Mutations in a nanobody directed at a zinc ribbon domain-containing protein

The target was the zinc ribbon domain-containing protein from Methylotuvimicrobium, and the binder was a nanobody; residues are numbered sequentially along each chain shown.

Target sequence: MKRCPCCNARLNDAPLCPRCGADLSRVLSCEQRAKQWLALSLQTLEAGHATIAAHAVKRSLSYRQTLEARIFREFLIRHQYGALYDSLARQDWPSARQTISNLHVLQGDNEALRRFQEFINHLSARSTNHSEPYSRWHLL
Starting nanobody sequence: EVQLVESGGGLVQAGGSLRLSCVASGITVENSALAWYRQPPGNERDWVATILAGVTDYADSVKGRFTVSRDNAKNTLYLQMNSLEPEDTATYYCWDYINKIWGQGTLVTVSS

Predicted structure:
Amino acid sequence: MKRCPCCNARLNDAPLCPRCGADLSRVLSCEQRAKQWLALSLQTLEAGHATIAAHAVKRSLSYRQTLEARIFREFLIRHQYGALYDSLARQDWPSARQTISNLHVLQGDNEALRRFQEFINHLSARSTNHSEPYSRWHLL
Amino acid sequence: EVQLVESGGGLVQAGGSLRLSCVASGITVENSALAWYRQPPGNERDWVATILAGVTDYADSVKGRFTVSRDNAKNTLYLQMNSLEPEDTATYYCWDYINKIWGQGTLVTVSS
């Protein structure tokens, strides 16, 4: 087998794909792998592990751009923006930073995420004094 | 063939440390979704920690005491266990979520 059926990497007789880690001694399609990773993404989100879920759906899409995984990625992006606003309202800067990191995994870098990061950096430096009162204008 | 082989278990006193290893073959740990589970004597297997793409998550009972890491050159997953308590006594297993493969397990006994 000259090329990995999942990621089209050159194999040169390797039993494992050097790029994607597929075990070529067993017959699995890229579609089957994509379904497995999507299932893991769904399970981990349900268990409250949104960071793992973000990485798992990205891995699913790297095997195959299935309609189901694309729909779930968009759902997870919306879910994570909701979580971001909740964490900002609570002034939970570690959770807000983690949620921004998850959004970077899902959609890549963009200006909105950079602005959120700068906003959190500014506010977290000030909120090391925990007596500072909460204010809605701190949420952008 | 996918195989996971755990090692590093043993007897340790409370407050001590151990590092467990899970050597993988048939997969690359760098590109895999792997976990540590443990089974206390007479009990069900409990989730301990998960690693995917360098991102880790831990059960509340082990946060701050246990650390997962990997050595991609040795294709090995590690579990560093610090501040061990008798309640940590269990057989520890490595798990591959995608291929649904368990290792054979390694016994950790924490004495008081």

All structures, contacts and rankings came from computer prediction; no binding was measured in the laboratory.

The first mutant changed aspartate 57 to glutamate in the nanobody's second binding loop (CDR2). Asp57 had lain against the target's His49, a loop residue, and formed a hydrogen bond with it. The mutant ranked higher than the starting design and became the running best. Glu57 lost the hydrogen bond but kept contact with His49 and added target Ile52. Both side chains are acidic, so the likely benefit was the extra length of glutamate, which let it reach further.

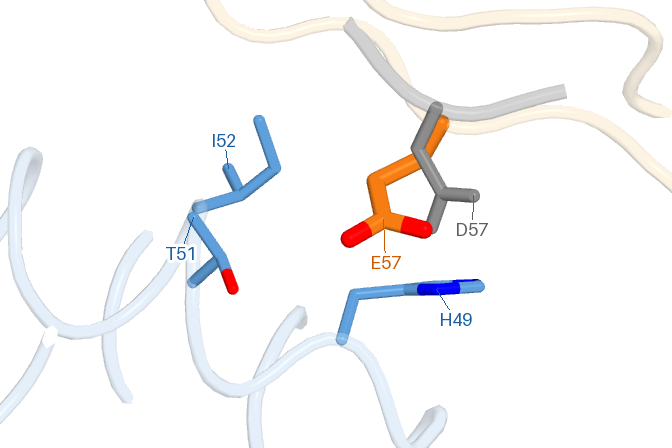
Close-up of aspartate 57 to glutamate, with the old side chain in gray, the new one in orange and target residues His49, Thr51 and Ile52 in blue. In every panel, a dashed line is a polar contact in that particular model; only those that persist from model to model count as bonds in the text.

The next mutant carried two mutations, leucine 52 to isoleucine in CDR2 and asparagine 99 to methionine in the third loop (CDR3). Leu52 had sat among Trp37, Ile52, His55 and Ala56 on the target's helices, while Asn99 had hydrogen-bonded to target Arg33. The pair ranked lower, and the running best was kept. The predicted pose shifted: Ile52 of the nanobody touched target Trp37, Leu40 and Ile52 but no longer His55 or Ala56, Met99 made only slight contact with target Leu28, and the nanobody's Trp47 came away from His49. Methionine cannot replace the polar bond of asparagine, which may have contributed, but the two mutations were not separated here.

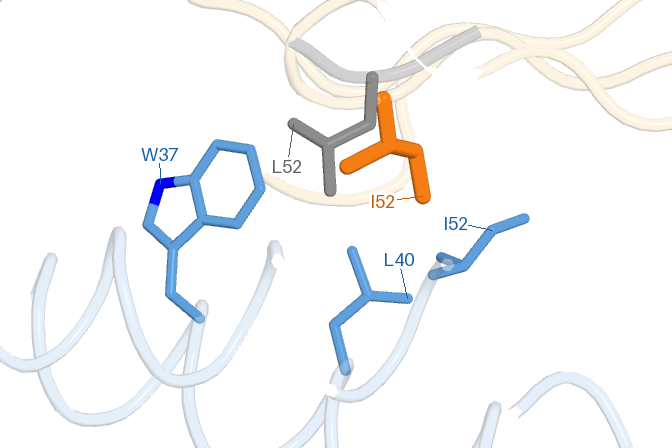
Close-up of leucine 52 to isoleucine, with target residues Trp37, Leu40 and Ile52.

Valine 55 to alanine, again in CDR2, was tried next. Val55 had rested against the target's Thr51, Ile52 and His55. This mutant ranked higher and replaced the running best, even though Ala55 kept only light contact with the same three residues. The contacts alone do not explain the gain; one inference is that the bulk of valine was not needed at this spot.

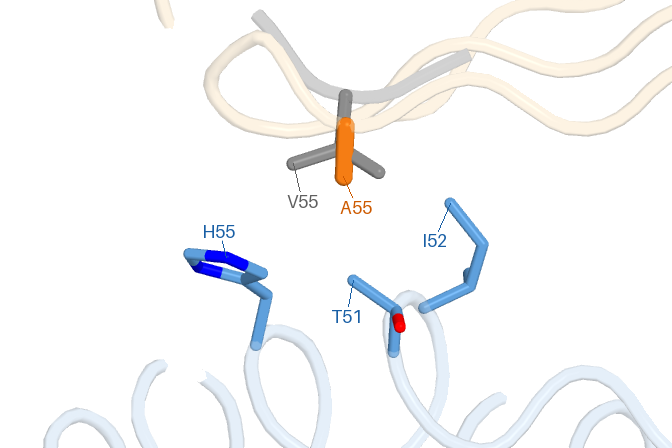
Close-up of valine 55 to alanine, with target residues Thr51, Ile52 and His55.

A second double mutant combined leucine 52 to asparagine with asparagine 99 to aspartate. Leu52 still covered Trp37, Ile52, His55 and Ala56 of the target, and Asn99 still hydrogen-bonded to Arg33. The result ranked far lower, so the running best stood. Asn52 kept Trp37 and Ile52 but lost His55 and Ala56. Asp99 formed a salt bridge with Arg33, and the nanobody's Ile98 gained contact with Leu40, yet neither rescued the design. Putting a polar side chain where a greasy one had been buried against the target is a plausible cause, though the share of each mutation is unknown.

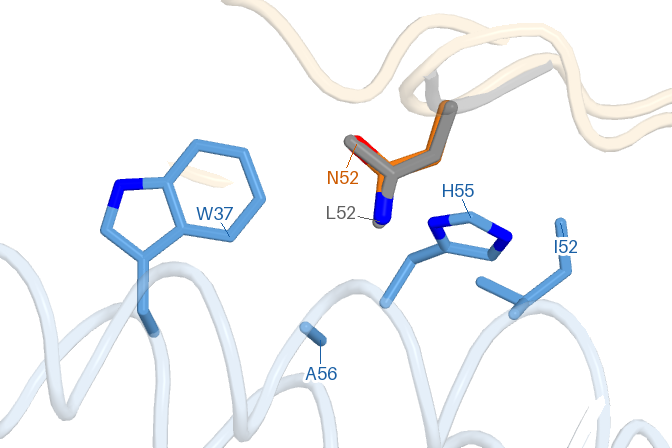
Close-up of leucine 52 to asparagine, with target residues Trp37, Ile52, His55 and Ala56.

In CDR3, tyrosine 97 was mutated to leucine. Tyr97 had a single partner on the target, the helical residue Leu40. The mutant ranked higher and was carried forward as the running best. Leu97 kept the contact with Leu40, and the neighboring Ile98 gained one with Leu40 while giving up Arg33. A likely reason is that a purely aliphatic side chain suited the aliphatic surface offered by Leu40.

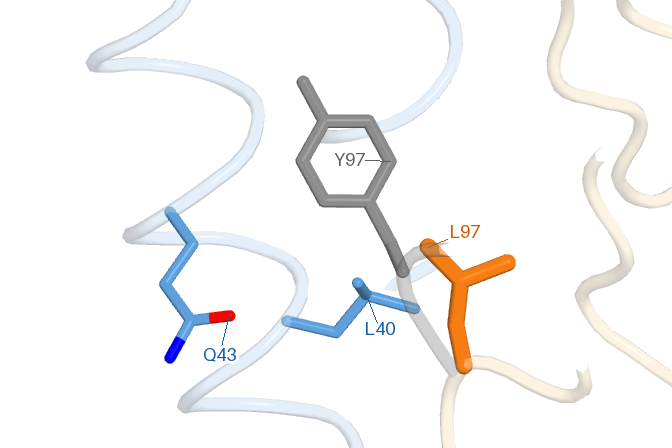
Close-up of tyrosine 97 to leucine, with target residues Leu40 and Gln43.

The adjacent residue came next, with isoleucine 98 to tyrosine. Ile98 now touched the target's Gln36, Trp37 and Leu40. The mutant ranked lower and was set aside. Tyr98 hydrogen-bonded to Gln36 and stayed against Gln36 and Trp37, but it lost Leu40, and Asn99 lost its bond to Arg33. New CDR2 contacts, including hydrogen bonds from Glu57 to Thr51, did not make up the difference. The larger, partly polar tyrosine probably fitted this greasy site less well than isoleucine.

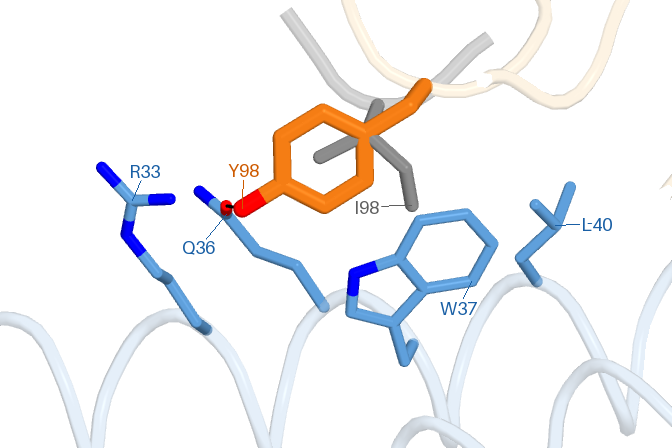
Close-up of isoleucine 98 to tyrosine, with target residues Arg33, Gln36, Trp37 and Leu40.

Asparagine 31 to tyrosine moved attention to the first loop (CDR1). Asn31 met the target through its backbone, which hydrogen-bonded to Arg59. This mutant ranked level with the running best, which therefore stayed in place. The backbone bond persisted, and the Tyr31 side chain added contacts with Pro18 and Arg19 of the target. Those additions brought no predicted benefit, perhaps because the bond that mattered here did not depend on the side chain.

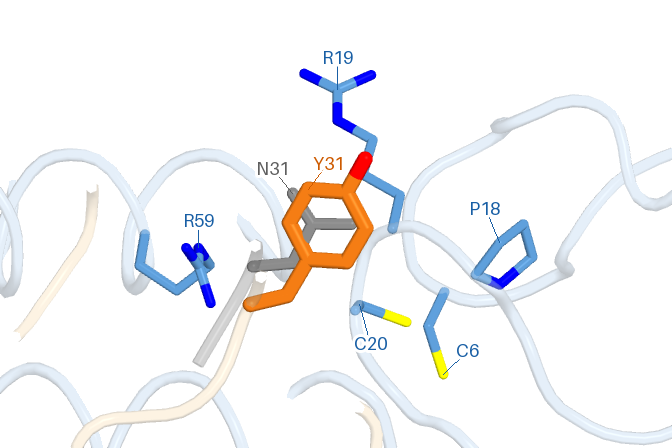
Close-up of asparagine 31 to tyrosine, with target residues Cys6, Pro18, Arg19, Cys20 and Arg59.

Leucine 52 to isoleucine was then tested by itself. Leu52 still lay against Trp37, Ile52, His55 and Ala56 of the target. The single mutant ranked lower, and the running best was retained. Ile52 touched all four of the same residues, and Ala55 and Glu57 even gained contacts nearby, so the contact list does not account for the drop. The two side chains are equal in size but branch differently, which suggests that shape mattered.

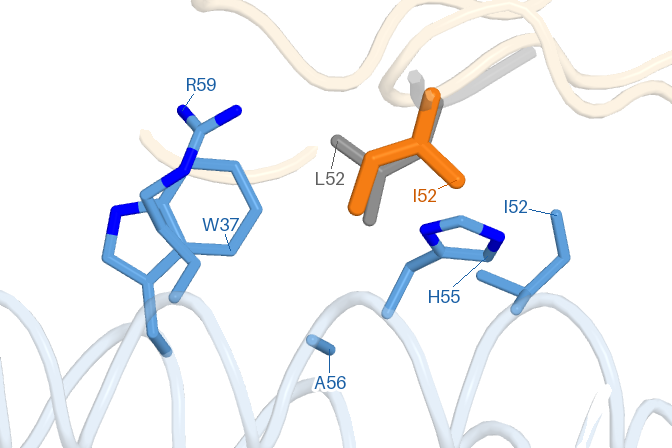
Close-up of leucine 52 to isoleucine made alone, with target residues Trp37, Ile52, His55, Ala56 and Arg59.

Alanine 33 to isoleucine addressed a small CDR1 residue that sat against the target's Trp37. This mutant ranked far lower and was not kept. The model no longer placed the nanobody on the target with any confidence, so there were no new contacts to interpret. Isoleucine is much bulkier than alanine, and there may have been no room for it beside Trp37.

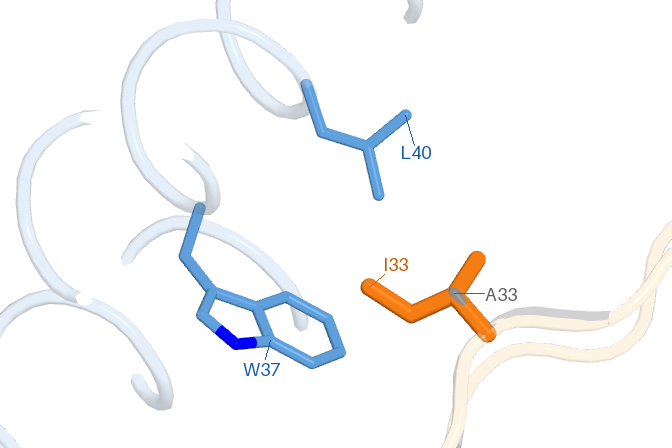
Close-up of alanine 33 to isoleucine, with target residues Trp37 and Leu40.

The same position was given a small polar residue in the mutation alanine 33 to serine. The starting contact was again the one between Ala33 and Trp37. The mutant ranked far lower, leaving the running best unchanged. The nanobody took up a different predicted pose, in which Ser33 made only marginal contact with Leu40. Serine is nearly as small as alanine, so its polarity is the likelier problem.

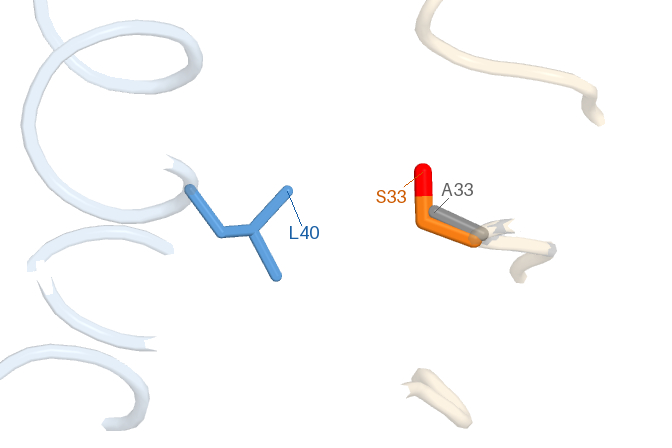
Close-up of alanine 33 to serine, with target residue Leu40.

Two neighboring CDR3 mutations were then made together, leucine 97 to tyrosine and isoleucine 98 to phenylalanine. Leu97 had touched target Leu40, and Ile98 had touched Gln36, Trp37 and Leu40. The pair ranked far lower and was dropped. Both new side chains kept those contacts, and Leu52 and Ala53 picked up others, but the hydrogen bonds from Asn31 to Arg59 and from Asn99 to Arg33 disappeared. Two bulky aromatic rings side by side may have disturbed the fit; which mutation did more harm cannot be told.

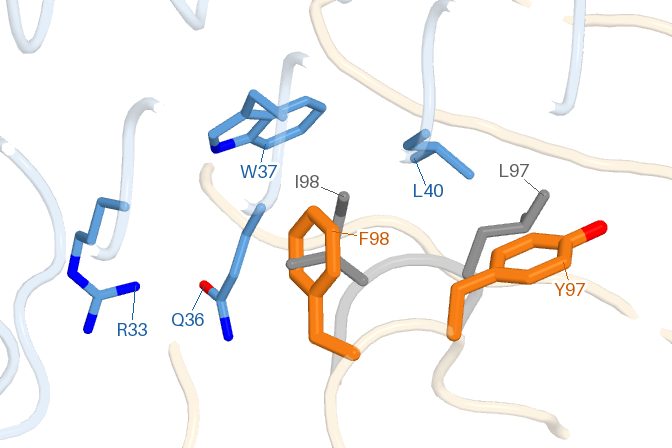
Close-up of leucine 97 to tyrosine and isoleucine 98 to phenylalanine, with target residues Arg33, Gln36, Trp37 and Leu40.

Isoleucine 98 to lysine placed a charge at the site where Ile98 met Gln36, Trp37 and Leu40. This mutant ranked far lower, and the running best remained. The predicted pose changed, and Lys98 held no steady contact with the target. A positively charged side chain would be expected to sit poorly against the greasy Trp37 and Leu40.

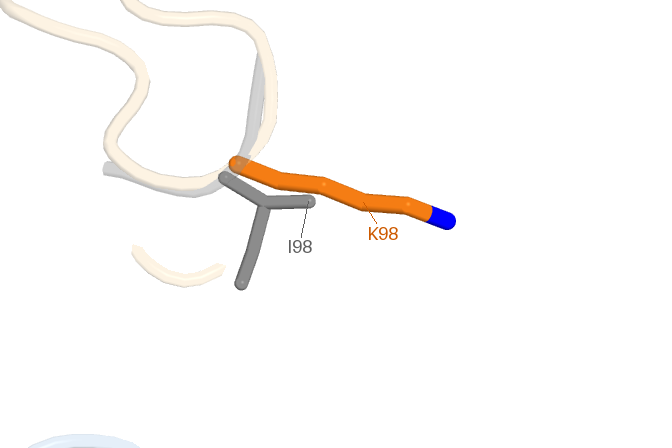
Close-up of isoleucine 98 to lysine, with no target residue close enough to be drawn.

In leucine 52 to tyrosine, an aromatic residue replaced the leucine that had touched Trp37, Ile52, His55 and Ala56. The mutant ranked lower and was discarded. Tyr52 kept Trp37 and His55 and gained a hydrogen bond to Arg59, but lost Ile52 and Ala56 of the target. The new polar bond evidently did not offset the poorer greasy contact, at least in the prediction.

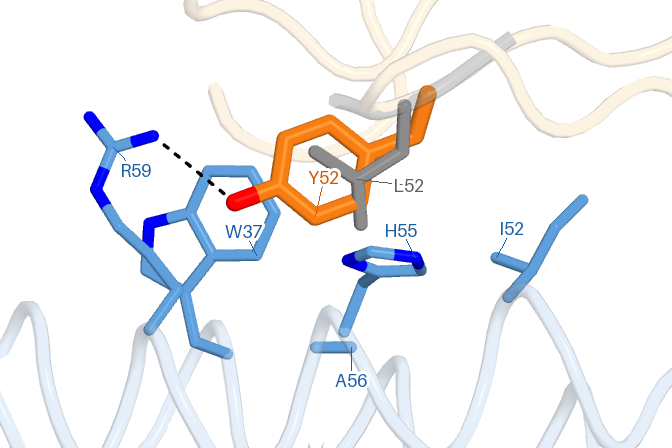
Close-up of leucine 52 to tyrosine, with target residues Trp37, Ile52, His55, Ala56 and Arg59.

Alanine 33 to leucine returned to the CDR1 residue lying against Trp37. It ranked far lower, and the running best held. Once more the model gave no trustworthy placement on the target. Excess size is again the simplest inference.

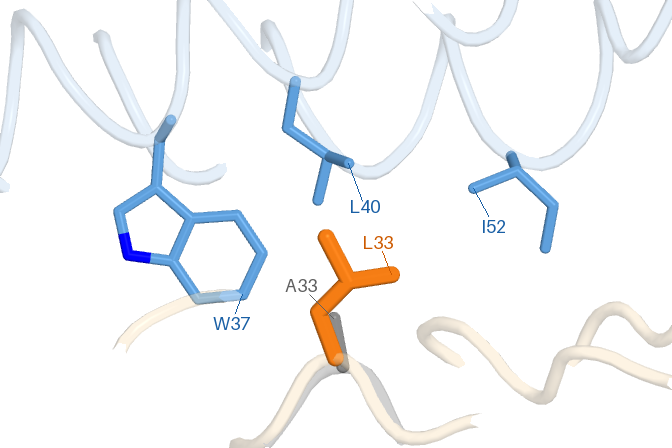
Close-up of alanine 33 to leucine, with target residues Trp37, Leu40 and Ile52.

Threonine 28 to asparagine altered a CDR1 residue that had no steady contact with the target. The mutant ranked about equal to the running best, which was kept. Asn28 made no steady contact either, so exchanging one small polar residue for another had little to act on.

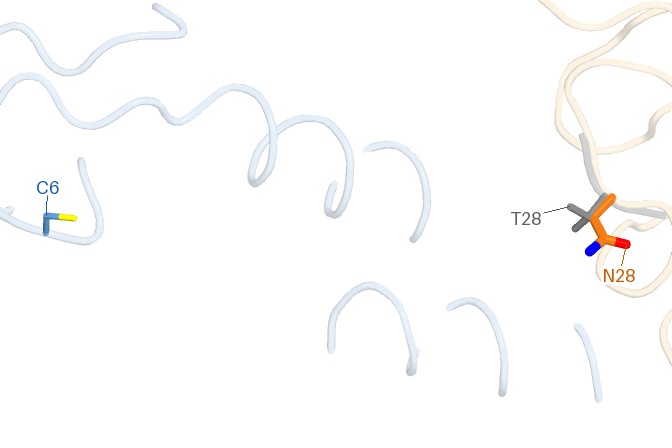
Close-up of threonine 28 to asparagine, with target residue Cys6.

Another double mutant joined alanine 33 to phenylalanine with glutamate 57 to asparagine. Ala33 had touched Trp37, and Glu57 had touched His49 and Ile52. The mutant ranked far lower and was rejected. The predicted placement was too uncertain to yield contacts. The size of phenylalanine at position 33 is a probable cause, but the contribution of Asn57 was not isolated.

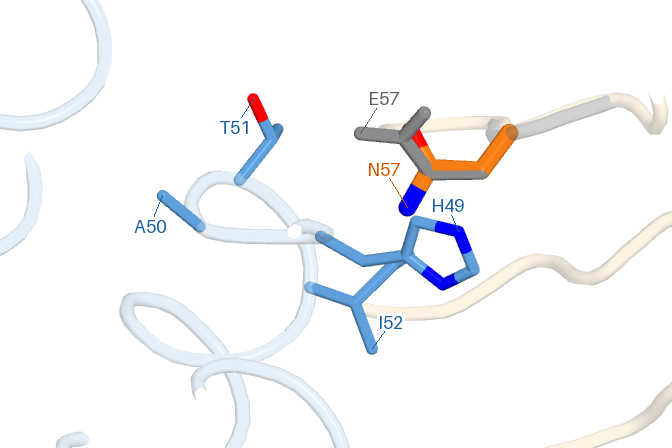
Close-up of glutamate 57 to asparagine, with target residues His49, Ala50, Thr51 and Ile52.

Two CDR2 mutations followed together, alanine 53 to aspartate and alanine 55 to glycine. Ala53 had rested on target His55, and Ala55 had lightly touched Thr51, Ile52 and His55. The pair ranked higher and became the running best. Asp53 kept His55 and formed a salt bridge with Arg59, the backbone of Gly55 hydrogen-bonded to His55, and Glu57 gained contact and hydrogen bonds with Thr51. The bond from Asn99 to Arg33 was lost. The attraction between Asp53 and the oppositely charged Arg59 may have helped, but the two mutations were not tested apart.

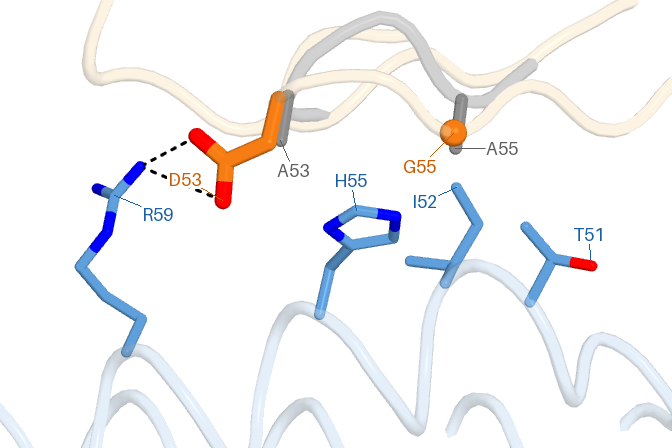
Close-up of alanine 53 to aspartate and alanine 55 to glycine, with target residues Thr51, Ile52, His55 and Arg59.

Asparagine 31 to arginine revisited the CDR1 residue whose backbone bonded to Arg59. The mutant ranked about the same, and the running best was not replaced. The backbone bond survived, but the new side chain lay near Arg59, which carries the same charge. That repulsion may have cancelled any gain from a longer side chain.

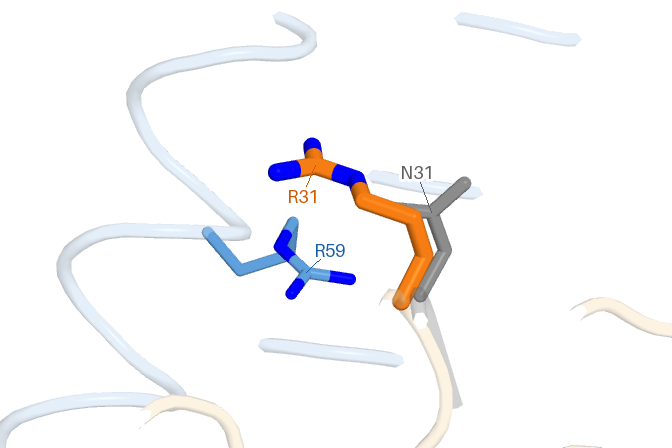
Close-up of asparagine 31 to arginine, with target residue Arg59.

The overall best was therefore the mutant with Asp53, Gly55, Glu57 and Leu97, which ranked far higher than the starting design, with a confidently predicted interface.

Final nanobody sequence: EVQLVESGGGLVQAGGSLRLSCVASGITVENSALAWYRQPPGNERDWVATILDGGTEYADSVKGRFTVSRDNAKNTLYLQMNSLEPEDTATYYCWDLINKIWGQGTLVTVSS

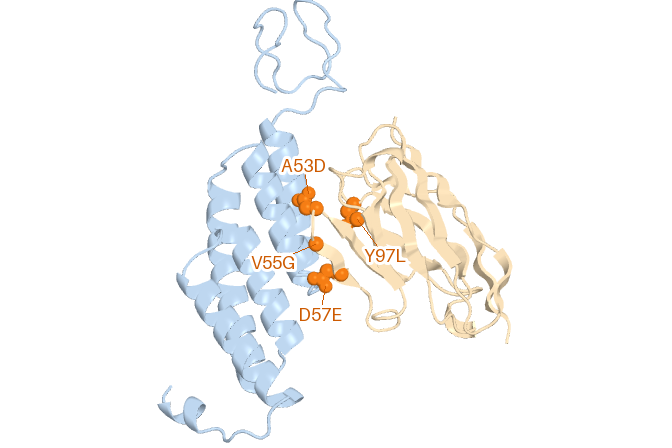
The whole final complex, with the target in pale blue, the nanobody in pale orange and the side chains that differ from the start as orange spheres.

Taken together, the predictions favor a nanobody that presents a compact, greasy center to the target's Trp37, Leu40 and Ile52, with polar and charged groups around it. Position 33 should remain alanine: larger greasy residues and serine all ranked far lower, though phenylalanine was tried only alongside another mutation. Position 52 favors leucine, since isoleucine and tyrosine each ranked lower alone, and asparagine did far worse as part of a pair. Position 98 favors isoleucine; tyrosine and especially lysine should be avoided, and phenylalanine is doubtful. At position 97, leucine was preferred to tyrosine against Leu40.

Toward the edge, glutamate suited position 57 better than aspartate. Position 55 favored a small residue, with alanine better than valine and glycine successful in combination. Aspartate at 53 is promising because it can pair with Arg59, but its own contribution remains unproven. Positions 28 and 31 tolerated the changes tried and offered little to gain. The role of Asn99 is unsettled, because it was changed only in pairs and its bond to Arg33 was absent from the best design.